Interviewer: What is the target?

Designer: A protein from an Actinomycetota bacterium that contains a dATP/dGTP diphosphohydrolase N-terminal domain. The site combines an exposed strand, its flanking loops and a neighboring helix.

Interviewer: The target sequence is: MPEYGYTVIKKQIIYDDPKARRKFLSGKPDDYRGFEKHRKPHQSKSNPQLGYYWGLLVLEVTKALKALGWTVTVGRHRTSFEREWNQDDTHEWLKHNGARVGDAGENVTLSEHDLEQCSKFITNVLWICEHWLKMDIEKLKAKQPKEKDNE

The starting design, a 70-residue minibinder, is: MEERYEAALDRLYEAFASEGDDFVYFRSPDATTPEDILRQVLDQYDSSGYLEDLSEAIRALFREAAELLR

Structure prediction before any mutation:
Amino acid sequence: MPEYGYTVIKKQIIYDDPKARRKFLSGKPDDYRGFEKHRKPHQSKSNPQLGYYWGLLVLEVTKALKALGWTVTVGRHRTSFEREWNQDDTHEWLKHNGARVGDAGENVTLSEHDLEQCSKFITNVLWICEHWLKMDIEKLKAKQPKEKDNE
Amino acid sequence: MEERYEAALDRLYEAFASEGDDFVYFRSPDATTPEDILRQVLDQYDSSGYLEDLSEAIRALFREAAELLR
Repeated sequence: MPEYGYTVIKKQIIYDDPKARRKFLSGKPDDYRGFEKHRKPHQSKSNPQLGYYWGLLVLEVTKALKALGWTVTVGRHRTSFEREWNQDDTHEWLKHNGARVGDAGENVTLSEHDLEQCSKFITNVLWICEHWLKMDIEKLKAKQPKEKDNE
Repeated sequence: MEERYEAALDRLYEAFASEGDDFVYFRSPDATTPEDILRQVLDQYDSSGYLEDLSEAIRALFREAAELLR
């Protein structure tokens, strides 16, 4: 049974691997009937790196961004204002930057079903934490779930 | 100079608003001028692939901003 991970952003489903989903659908006749189950990922059982990312890294990065003076700015028409950071803002910030810099290369995305992509994205996030945000990287790495260390 | 960069940000805001969207971006503490802010906005929207999902009116404004920042 295929599973397709996703994130809800601005009330829209953004699939982690939309090509895999399109390939599945392309193999179905026009009148194919099915249903989808939607559930939260089991972070500790399906991919512990996602639990590490959402449960620790996003929260710690949010604190670091705020301490450094980063803001989420809205509007420019007459006035702009700053609003509070939420986890989705920090995730968006990390997607924009973590996909483009770091030791794991460019065009890396967070993926529930692609362990290599997830590991590469988190590697880039940790690089940002160390070099841009000046966070205590050894403390962050000490809390990372065990995985094969190729570094 | 700074007025041109500020006007570019205003035009982007107005275009997003006319389509029913908020104009949201992340501003670093180092972004102290309208030019700095516009560079961050362009980089953030370009890096995400979001530009392909935006209207032509908004994409044209981003292209104009990129030329202005040359």

How do they meet?

Designer: Every structure and outcome here comes from prediction, with nothing measured in a lab. The binder's strand pairs with the target's: Phe23, Tyr25 and Arg27 form backbone hydrogen bonds with target Gly75, Thr73 and Thr71, respectively. Binder Phe26 nestles among the target's Trp70, Val72, Trp85, Asp89, Glu92 and Trp93. The binder's first helix meets target Gly75 and Arg76, and its second reaches His96 and Arg100.

Interviewer: What does E6W+S47N do?

Designer: Predicted affinity is essentially unchanged, so the starting design remains the incumbent, our best so far. Binder position 6 stays off the interface. Asn47 loses serine's hydrogen bond to target His96, while binder Asp10 gains one to His77, perhaps compensating.

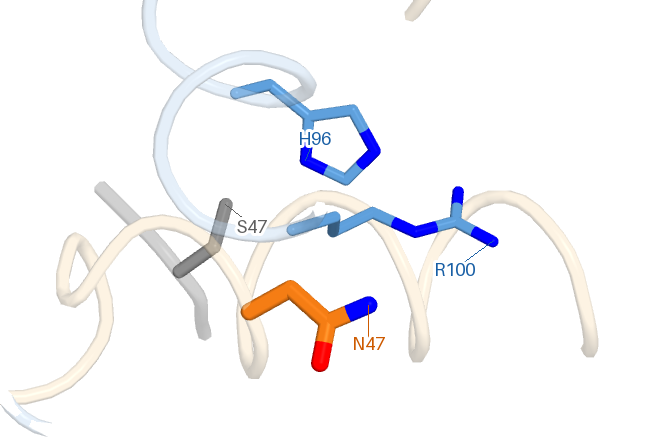
S47N beside target His96 and Arg100, with the old side chain gray, the new one orange and target residues blue. Dashes in these pictures mark polar contacts in a single prediction; the text counts only contacts that most of the models share.

Interviewer: And L9S+F26I?

Designer: It ranks far lower, with no reliable binding pose. Isoleucine probably cannot replace the binder's flat Phe26 ring among the target's tryptophans. Leu9 has no steady target contact, but a polar replacement could loosen the binder's fold.

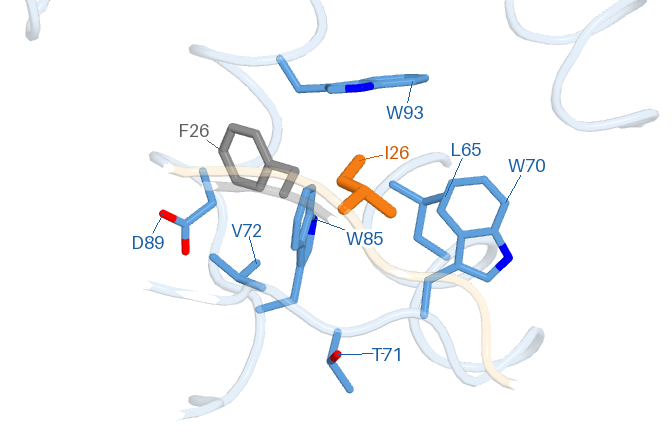
F26I near target Trp70, Val72, Trp85 and Trp93.

Interviewer: What about L9I+F26S+Y50F?

Designer: This is computed to be unfavorable, and its placement is uncertain. A small serine would leave the binder's Phe26 pocket largely empty, while Phe50 lacks the hydroxyl that bonded to target Glu92. Their effects cannot be separated from that of Ile9.

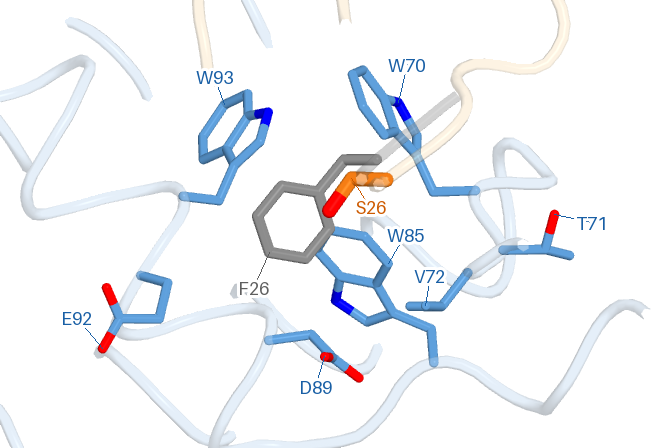
F26S near target Trp70, Trp85 and Trp93.

Interviewer: How does Y13I+Y50R fare?

Designer: Predicted affinity is higher, making it the incumbent. On the binder's first helix, Ile13 covers target Gly75 and Arg76 as tyrosine did. Arg50, in a loop, gives up the bond to target Glu92, while binder Asp22 gains a salt bridge with Arg76. The smaller isoleucine may allow a better fit, though neither edit is isolated.

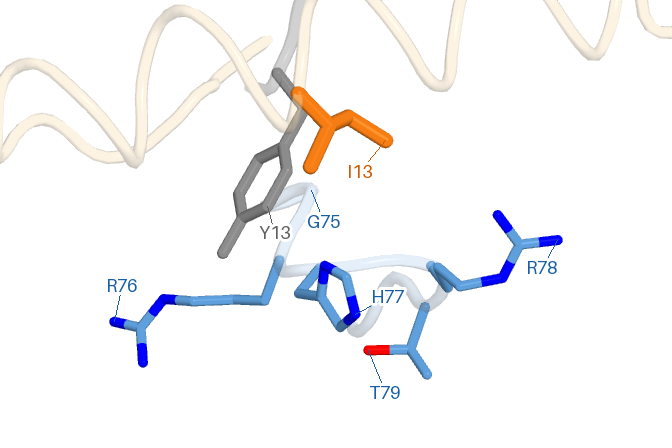
Y13I beside target Gly75 and Arg76.

Interviewer: Then I13H+F23Q+R27I?

Designer: The variant ranks lower. The strands still pair, and binder His13 additionally reaches target His77. However, Gln23 loses phenylalanine's packing on target Gly75, and binder Asp43 loses its hydrogen bond to His96. Two polar replacements may suit the patch around Gly75 poorly.

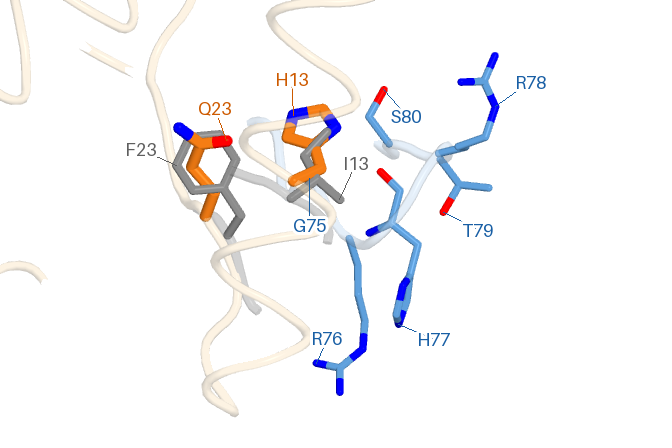
I13H and F23Q near target Gly75, Arg76 and His77.

Interviewer: What happens with I13M+F23E+F26P+D43S?

Designer: It is predicted to destabilize the complex severely, and no trustworthy pose emerges. Proline removes the binder's Phe26 ring and probably distorts its strand. Ser43 cannot keep aspartate's salt bridge to target Arg100, and the other edits may contribute.

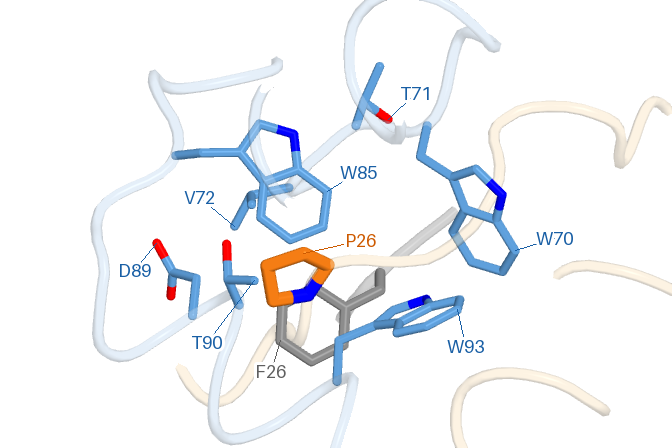
F26P laid onto the earlier design's pose, near target Trp70, Trp85 and Trp93.

Interviewer: And E14D+S28P?

Designer: Predicted affinity is much lower. Yet binder Asp14 forms a salt bridge with target Arg78, which glutamate only grazed, and Pro28 rests on target Trp70 as serine did. The contacts do not explain the drop.

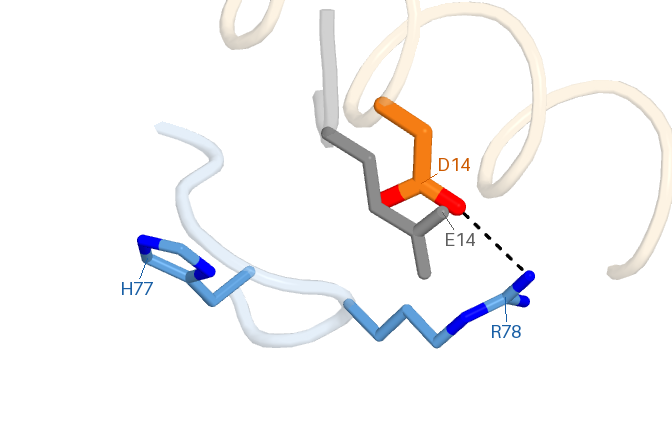
E14D beside target His77 and Arg78.

Interviewer: How about D10S+Y25F?

Designer: This ranks far lower. Binder Phe25 keeps tyrosine's backbone bond and packing with target Thr73. Ser10 loses aspartate's faint contact with target Arg78. Negative charge may matter there, though so small a contact change hardly accounts for the result.

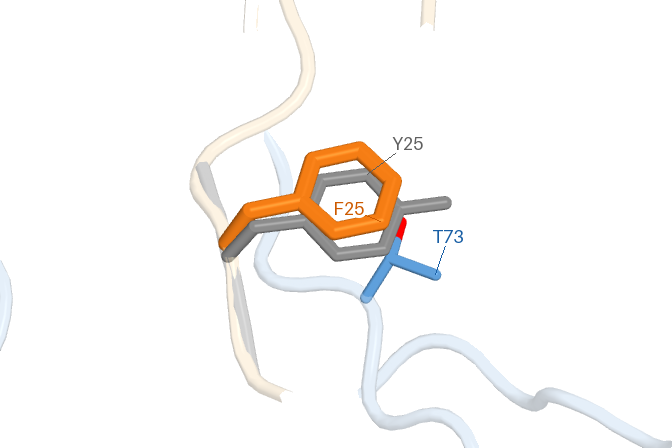
Y25F beside target Thr73.

Interviewer: What of E14A+R27E?

Designer: It is computed to be unfavorable. Binder Glu27 keeps the backbone bond to target Thr71 and now touches Thr73, but reverses the charge near the target's acidic Glu82. Ala14 removes an acid near target Arg78, and binder Asp43 loses its bonds to His96 and Arg100. Poorer charge matching is a plausible cause.

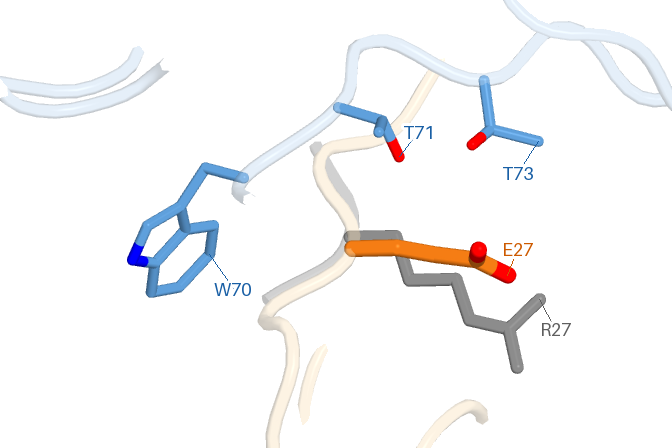
R27E near target Trp70, Thr71 and Thr73.

Interviewer: Next, D22S+F23Y+V24A+F26L?

Designer: Predicted affinity is far lower, without a dependable pose. Binder Ser22 cannot form aspartate's salt bridge to target Arg76, Ala24 favors strands less than valine, and Leu26 is greasy but not aromatic. Any of the edits could share responsibility.

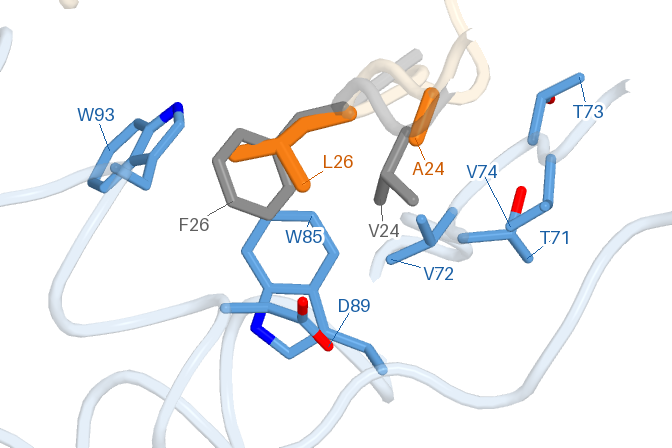
F26L and V24A near target Val72, Val74, Trp85 and Trp93.

Interviewer: And E14Q+F26N?

Designer: The pair is predicted to destabilize the complex. Binder Asn26 still touches target Trp70 and Trp85 but loses Val72, Asp89, Glu92 and Trp93, suggesting that a small amide underfills the pocket. Gln14 also loses glutamate's marginal contacts with target His77 and Arg78.

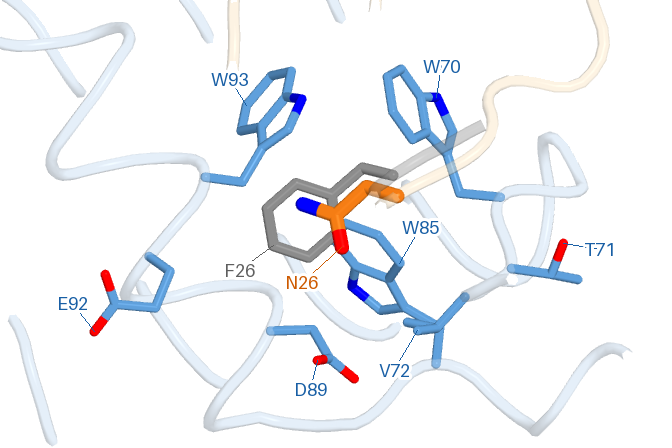
F26N near target Trp70, Trp85 and Trp93.

Interviewer: What does R27I+S28Y give?

Designer: It ranks much lower and cannot be placed with confidence. Ile27 removes a positive charge from the binder's strand, and bulky Tyr28 may crowd the loop where serine met target Trp70.

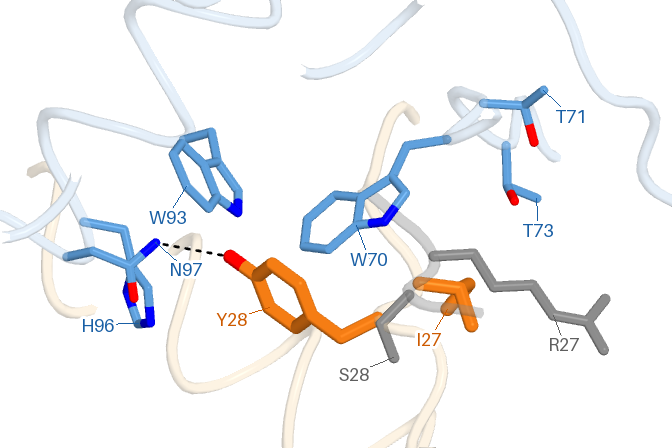
S28Y and R27I near target Trp70, Thr71 and Thr73.

Interviewer: How about D10E+S28R?

Designer: Predicted affinity is lower. Binder Glu10 turns a faint contact with target Arg78 into a salt bridge, and Arg28 still lies against target Trp70. The contacts leave this unexplained, although a long side chain may fit awkwardly at 28.

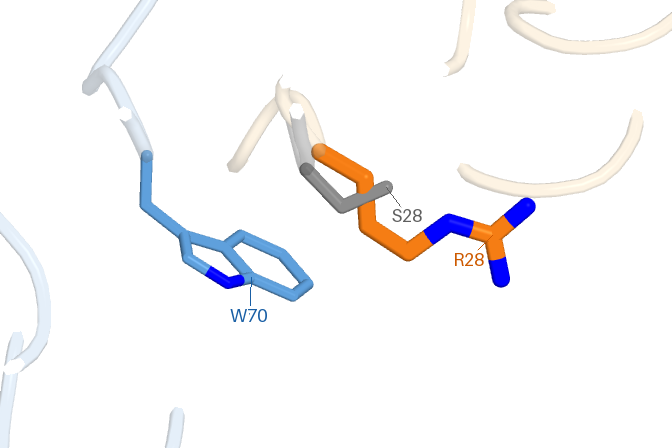
S28R beside target Trp70.

Interviewer: And E14D+F23L+Y25F?

Designer: This is computed to be favorable and becomes the incumbent. Binder Leu23 and Phe25 preserve the strand pairing, though Leu23 no longer packs on target Gly75 and Asp14 has no steady contact. Nothing there explains the gain. E14D and Y25F each appeared in lower-ranking variants, so their effects may depend on the accompanying edits.

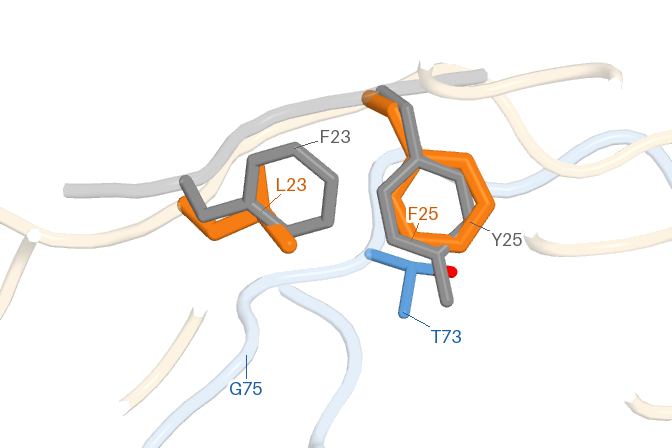
Y25F and F23L beside target Thr73 and Gly75.

Interviewer: What about L23V+F26Y?

Designer: It ranks about level, and the incumbent stays. Binder Val23 keeps the backbone bond to target Gly75. Tyr26 retains all of phenylalanine's packing and adds a hydrogen bond to target Asp89. The pocket apparently accepts either ring.

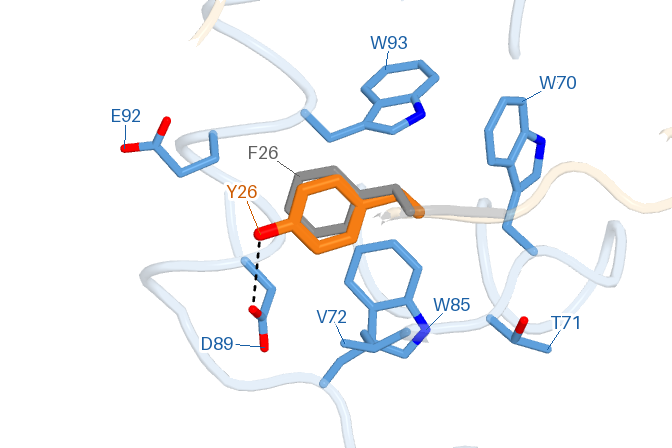
F26Y near target Trp70, Trp85, Asp89 and Trp93.

Interviewer: Then A17G+D53K?

Designer: Predicted affinity is higher, so both edits are carried forward. Binder position 17, on the first helix, and 53, in a loop, have no steady target contact before or after. Any benefit is presumably indirect, through the binder's shape or overall charge.

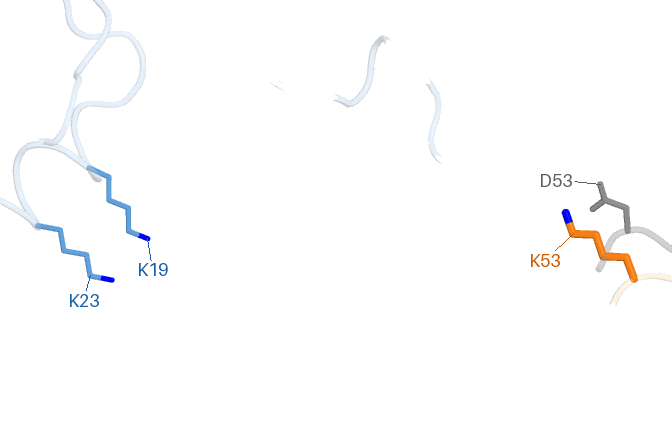
D53K with target Lys19 and Lys23.

Interviewer: How does S28P+D36Q+S47R+E52A do?

Designer: It is predicted to stabilize the complex and takes over as incumbent. On the binder's second helix, Arg47 hydrogen-bonds to the backbone of target His96, the residue serine also bonded to, and Ser48 now packs against it. Pro28 stays on target Trp70 and may stiffen its loop, although it featured in an earlier large drop. Gln36 and Ala52 remove acids away from the interface. No single edit can take the credit.

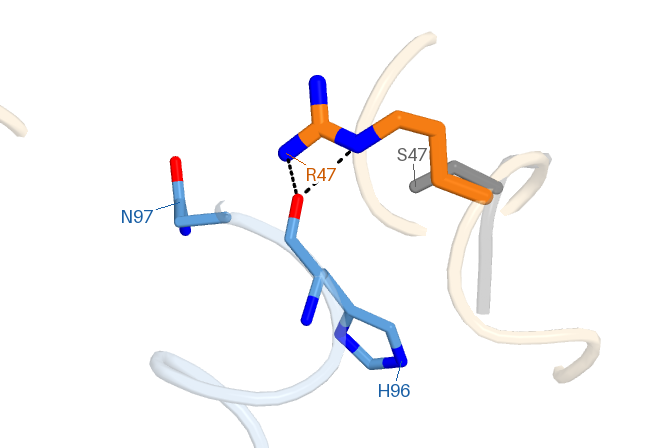
S47R near target His96 and Asn97, with the old binder laid onto the new pose.

Interviewer: And I13F+V24D+P29L?

Designer: This is computed to be strongly unfavorable, with no convincing pose. Binder Asp24 would put a charge against the target's nonpolar Val74. Phe13 adds bulk beside target Gly75, and Leu29 replaces the rigid proline that rested on Gly69 and Trp70.

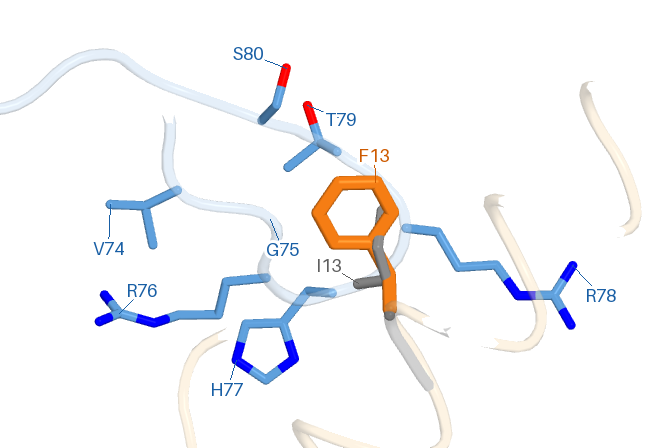
I13F laid onto the earlier design's pose, near target Gly75 and Arg76.

Interviewer: What about D21E+R27W?

Designer: It ranks far lower, again without a credible pose. Binder Asp21 has no steady target contact, so suspicion falls on Trp27, which replaces a flexible, charged side chain with a large ring beside target Thr71. That remains an inference.

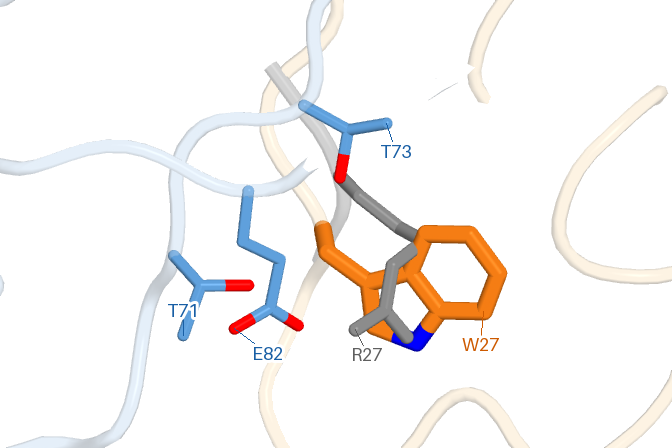
R27W near target Thr71, Thr73 and Glu82.

Interviewer: Which design comes out best?

Designer: The one combining Y13I+Y50R, E14D+F23L+Y25F, A17G+D53K and S28P+D36Q+S47R+E52A. It ranks far above the start, with a confidently predicted interface. Its sequence is: MEERYEAALDRLIDAFGSEGDDLVFFRPPDATTPEQILRQVLDQYDRSGRLAKLSEAIRALFREAAELLR

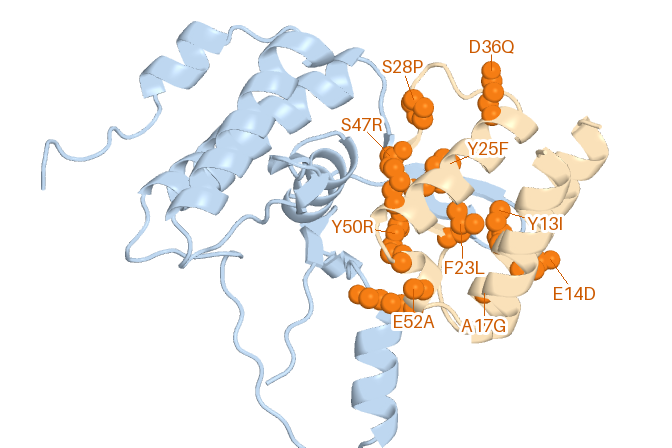
The whole final complex, with the target pale blue, the binder pale orange and side chains that differ from the start as orange spheres.

Interviewer: So what does this target want from a binder?

Designer: The predictions favor a strand whose positions 23, 25 and 27 pair with target Gly75, Thr73 and Thr71, with phenylalanine or tyrosine at 26 filling the tryptophan-lined pocket. The best design adds nonpolar Val24 against target Val74, Ile13 over Gly75, and compact prolines at 28 and 29 against Trp70. Its acids face the target's arginines, with Asp10 and Asp14 at Arg78 and Asp22 at Arg76, while Arg47 and Ser48 meet His96.

The predictions argue against nonaromatic residues at binder position 26, replacing Arg27, bulk at 28 and probably charge at 24. Those edits always came with others, so these are patterns rather than isolated effects. An added salt bridge or hydrogen bond does not guarantee higher predicted affinity.